An isoleucine on a strand of the large ribosomal subunit protein uL14c lay at the centre of this binding site, among nonpolar side chains bordered by polar and charged ones. A 69-residue helical minibinder was varied against it. All structures and binding effects described here came from computation rather than measurement.

Target sequence: MIQPQTLLNVADNSGARELMCIRIIGASNRRYAHIGDVIVAVIKKAVPNTPLERSEVIRAVIVRTCKELKRENGMIIRYDDNAAVVIDQEGNPKGTRIFGAIARELRQLNFTKIISLAPEVL

Starting binder: DDNEELKEVLRRRLYIVENGDEKDFEKFAKTFFVADGHTEEEFDNMSLAEQRAVIKPILEADLKEAEEQ

Initially, binder helices 1 and 2 covered target M20, I22, V40, V42 and V57, while binder acids paired with target R23 and K44. Residues below are the binder's unless assigned to the target.

## Round 1: L10F+T31V

L10, in helix 1, grazed target I22. T31, in helix 2, touched target V40, V57 and I58 and hydrogen-bonded to the V57 backbone. Carrying both swaps, the binder formed a stronger predicted interaction than the starting design and became the running best. F10 rested against target I22, and V31 kept the nonpolar contacts without the hydrogen bond. Fuller nonpolar packing may have helped, though neither swap was tested alone.

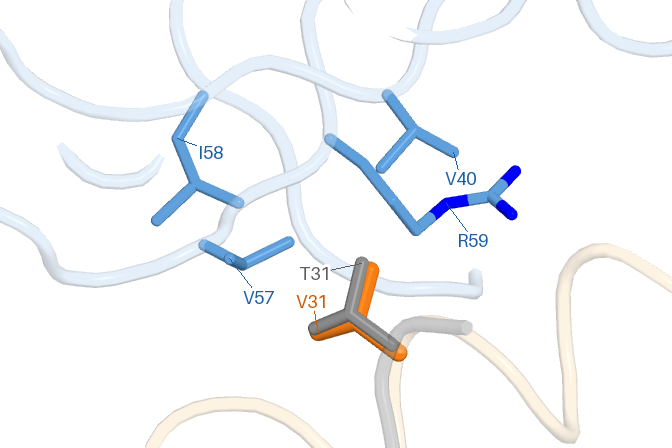
T31V beside target V40, V57, I58 and R59, with the old side chain gray, the new one orange and target residues blue. These views use one predicted model apiece and draw its polar contacts as dashes; only those that persist from model to model count as bonds in the text.

## Round 2: E4Q+V9R

In helix 1, E4 brushed target Q5 and V9 lay against target I22. With these swaps, the binder likely ranked far below the running best. No reliable pose emerged. Arginine may have brought too much bulk and charge to a nonpolar patch.

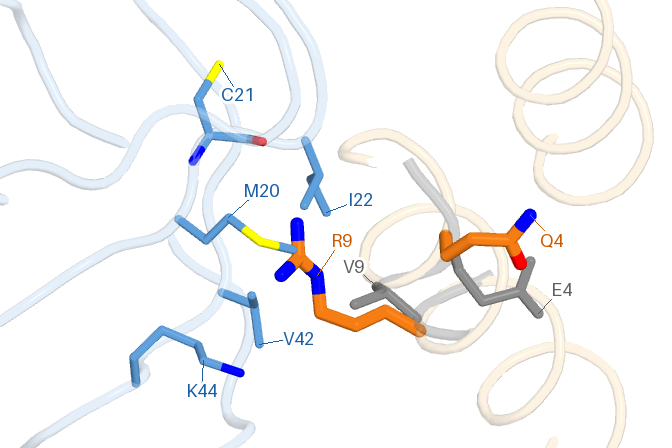
E4Q+V9R laid onto the earlier pose, near target M20, I22, V42 and K44.

## Round 3: R13W+E40T

R13, in helix 1, hydrogen-bonded to the backbone of target S55, and E40, in helix 3, touched target Q89. Following the swaps, predicted binding was greatly reduced. W13 reached target I22, V42 and V57, but T40 hardly met target Q89, and backbone bonds to target Q5 disappeared. The added nonpolar contact apparently could not replace the polar ones.

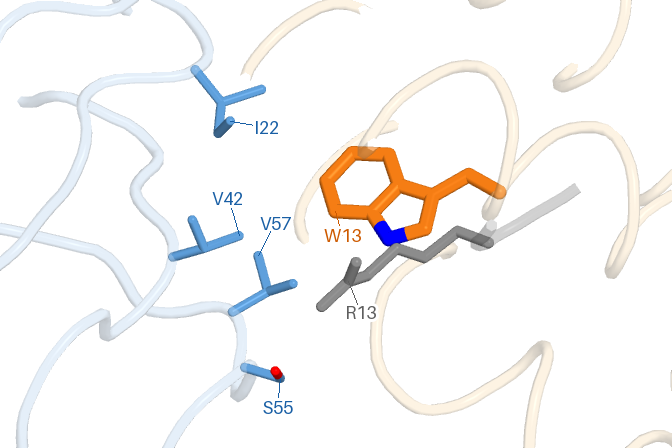
R13W near target I22, V42, S55 and V57.

## Round 4: D2N+N3Q

D2, in the N-terminal loop, and N3, starting helix 1, both made backbone hydrogen bonds to target Q5. Carrying these swaps, the binder formed a stronger modelled interaction and became the running best. N2 lay against target Q5 and bonded to its backbone, while binder Q3 barely reached it. Asparagine's amide, able to both donate and accept hydrogen bonds, plausibly suited this strand.

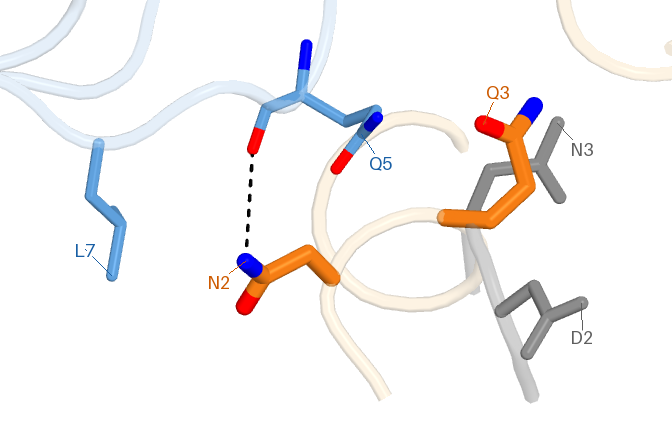
D2N+N3Q near target Q5 and L7, with the old binder laid onto the new pose.

## Round 5: G37E+A61G

Neither G37, in a loop, nor A61, in helix 4, touched the target consistently. With these swaps, the binder likely ranked far below the running best. The new residues also stayed clear, but backbone bonds formed to target R59 and Q89, while contacts with target R23 and I25 vanished. The cause was probably indirect, since glycine eases tight turns but destabilizes helices.

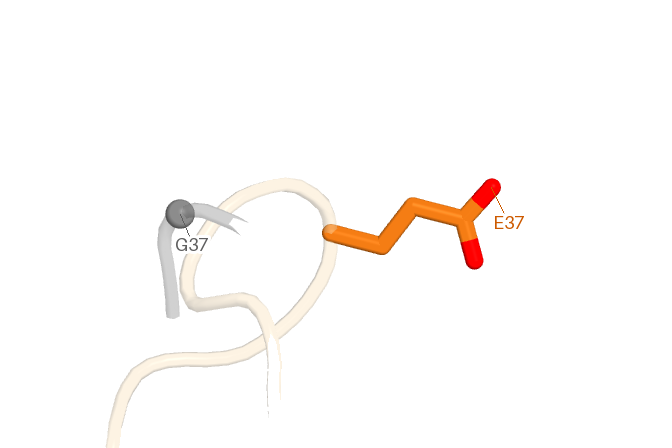
G37E, with the old binder laid onto the new pose and no target residue close enough to draw.

## Round 6: N2Q+L6R

N2 held target Q5, and L6, in helix 1, nestled against target P4, Q5 and I22. Following the swaps, predicted binding fell sharply, leaving no dependable pose. Burying a charge at position 6 could have been costly, as could lengthening the amide at position 2.

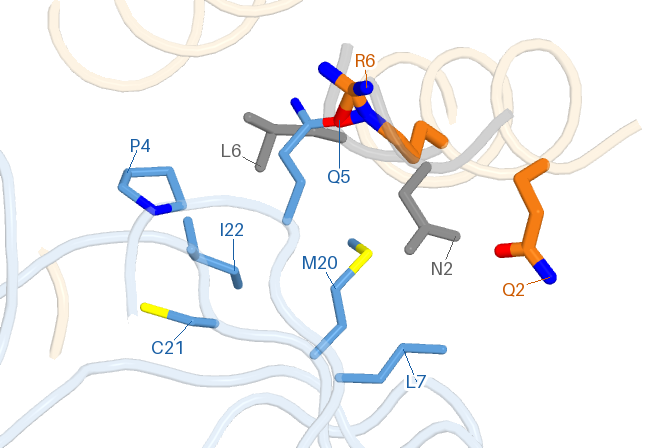
N2Q+L6R near target P4, Q5, L7, M20 and I22.

## Round 7: N2L+F10K

N2 bonded to the backbone of target Q5, and F10 covered target I22. Carrying these swaps, the binder formed a far weaker predicted interaction than the running best and could not be placed with confidence. Both changes were plausible mismatches: leucine's side chain cannot hydrogen-bond, and lysine brings charge to a nonpolar surface.

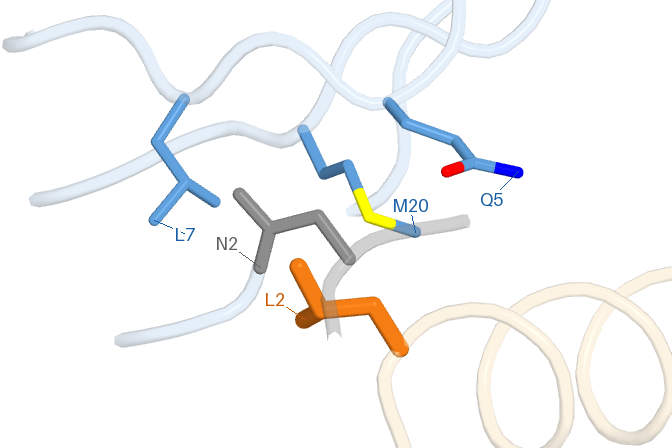
N2L near target Q5, L7 and M20.

## Round 8: F28I+E40N

F28, in helix 2, leaned on target V57, and E40 on target Q89. With these swaps, the binder likely ranked far below the running best. Its pose was uncertain, so no contacts could explain the result, though both the ring and the charge may have mattered.

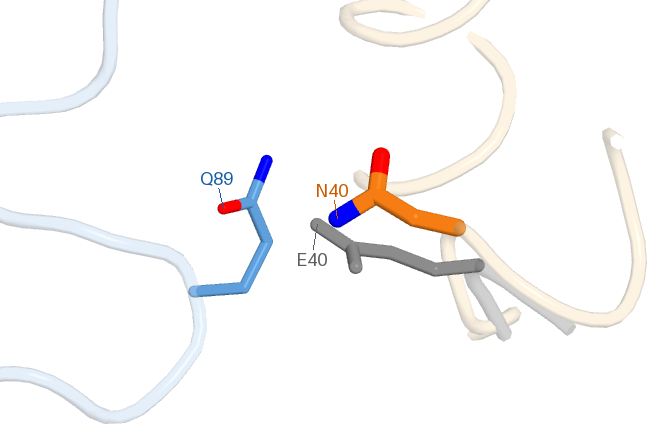
E40N laid onto the earlier pose, near target Q89.

## Round 9: V34G+V54A

V34, in helix 2, touched target Q89, while V54, in helix 4, had no lasting target contact. Following the swaps, predicted binding was essentially unaltered, and the running best was kept. G34 only skimmed target R59 and Q89, A54 stayed clear, and H38 gained a backbone bond to target Q89. Neither valine appeared essential.

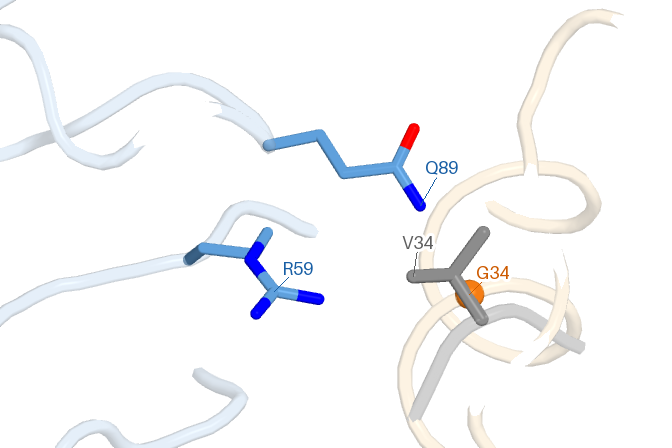
V34G near target R59 and Q89.

## Round 10: D36E+E40D

D36, in helix 2, formed a salt bridge with target R23, and E40 touched target Q89. Carrying these swaps, the binder formed a modelled interaction that roughly matched that of the running best, which was retained. E36 kept the bridge, while D40 drew back from target Q89. Charge may have mattered more than length here.

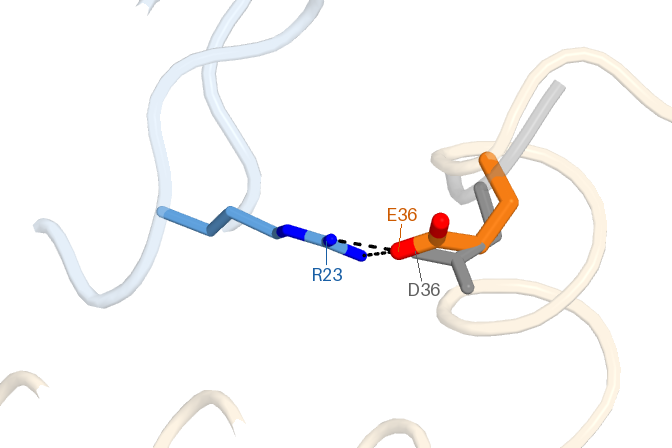
D36E beside target R23.

## Round 11: E5V+L6S

E5, in helix 1, touched target M20 and paired with target K44, while L6 met target P4, Q5 and I22. With these swaps, the binder likely ranked far below the running best. No trustworthy pose was found. Valine could not form the salt bridge, and serine was probably too small and polar to replace leucine.

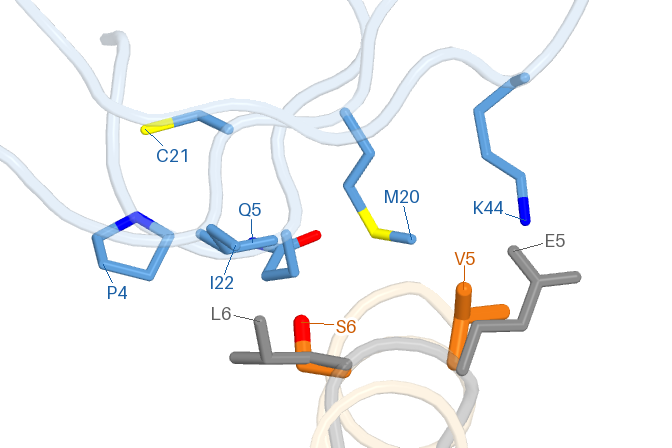
E5V+L6S laid onto the earlier pose, near target P4, Q5, M20, I22 and K44.

## Round 12: Q3Y+D62W

Binder Q3 grazed target Q5, and D62, in helix 4, formed a salt bridge with target R23. Following the swaps, predicted binding was enhanced, giving a new running best. Y3 hydrogen-bonded to target Q3 and lay against target Q5. W62 rested on target R23, which also lost its bridge to D36, and V31 shifted from target V57 to R59. Aromatic rings can lie favorably against amides and arginines, so either swap may have contributed.

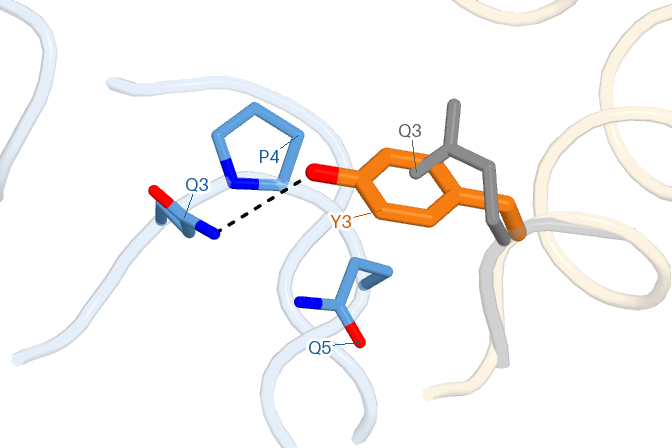
Q3Y near target Q3, P4 and Q5.

## Round 13: R13Q+E40A

R13 bonded to the backbone of target S55. E40 touched target Q89 and now also paired with target R59. Carrying these swaps, the binder formed a weaker predicted interaction than the running best. Q13 only brushed target V57, and A40 made no lasting contact. Both side chains seemed too short to preserve the polar links.

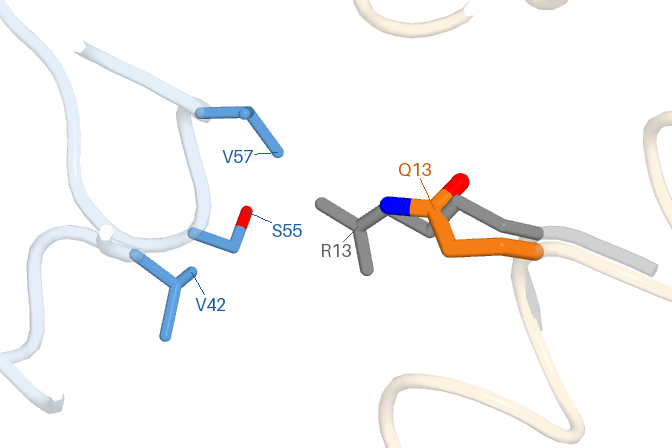
R13Q near target V42, S55 and V57.

## Round 14: L6M+R13M

L6 sat against target P4, Q5, M20 and I22, and R13 reached the target S55 backbone. With these swaps, the binder likely ranked far below the running best. M6 kept all those neighbors except target Q5, M13 merely grazed target V57, and N2 and Y3 lost hydrogen bonds. Helix 1 may have loosened at both ends.

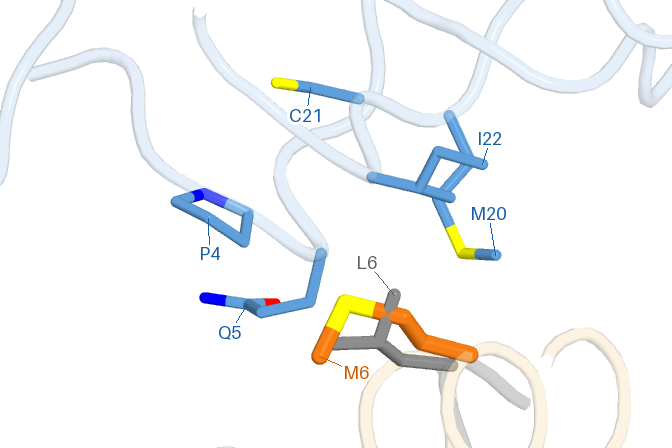
L6M near target P4, Q5, M20, C21 and I22.

## Round 15: L6F+V9W

L6 and V9 both met target I22, with L6 also touching target P4, Q5 and M20. Following the swaps, predicted binding was greatly reduced. F6 kept leucine's partners and W9 added target M20, V42 and V57, yet N2 and R13 lost hydrogen bonds. The rings perhaps pushed helix 1 away from its polar anchors.

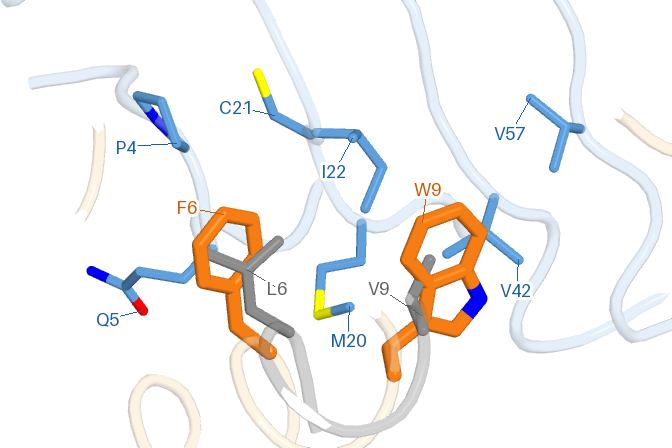
L6F+V9W near target P4, Q5, M20, I22, V42 and V57.

## Round 16: R13M+W62Y

R13 bonded to the target S55 backbone, and W62 lay on target R23. Carrying these swaps, the binder formed a far weaker modelled interaction than the running best. Y62 still met target R23, but M13 only skimmed target I22 and V57. The missing hydrogen bond, common to every replacement of R13, was a likely cause, although the smaller ring could have contributed.

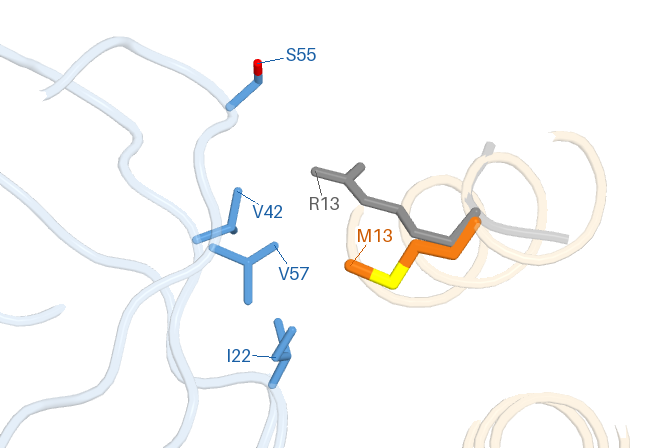
R13M near target I22, V42, S55 and V57.

## Round 17: N2D+E40L

N2 hydrogen-bonded to target Q5 and touched target L7, while E40 engaged target R59 and Q89. With these swaps, the binder likely ranked far below the running best. D2 lost steady contact, and L40 touched target Q89 without the salt bridge. Aspartate's side chain cannot donate a hydrogen bond, which may also explain the result of round 4.

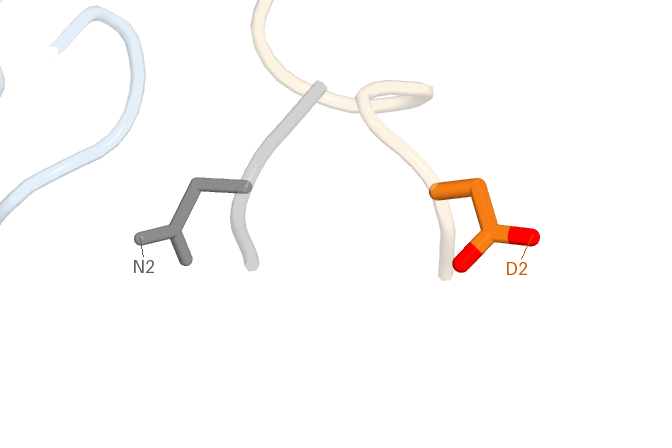
N2D, with the old binder laid onto the new pose and no target residue close enough to draw.

## Final design

The round 12 design, carrying D2N+N3Y+L10F+T31V+D62W, was best overall. It had a confidently modelled interface and was predicted to bind far better than the start.

Final binder: DNYEELKEVFRRRLYIVENGDEKDFEKFAKVFFVADGHTEEEFDNMSLAEQRAVIKPILEAWLKEAEEQ

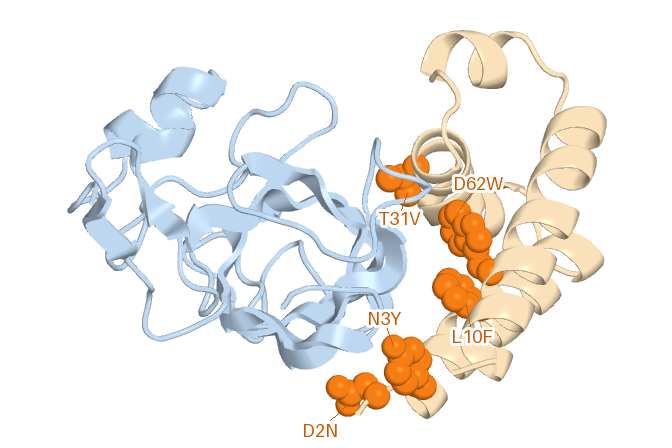
The final complex, with the target pale blue, the binder pale orange and side chains differing from the start as orange spheres.

Because swaps came in pairs, individual preferences remained inferences. The predictions favored a nonpolar core over target I22, V40 and V57: moderately sized L6, V9 and V31, with aromatic F10, F28 and F32. Around it, they favored an amide at position 2 and tyrosine at 3 by target Q5 and Q3, arginine at 13 for the target S55 backbone, acids at 5 and 40 for target K44 and R59, and tryptophan at 62 against target R23, which also paired with E65.

They disfavored positive charge at positions 6, 9 and 10, replacing L6, R13 or N2, removing the acid at 40, and the paired changes at non-contacting positions 37 and 61. Above all, they disfavored extra nonpolar bulk in helix 1 when it came at the cost of the surrounding hydrogen bonds.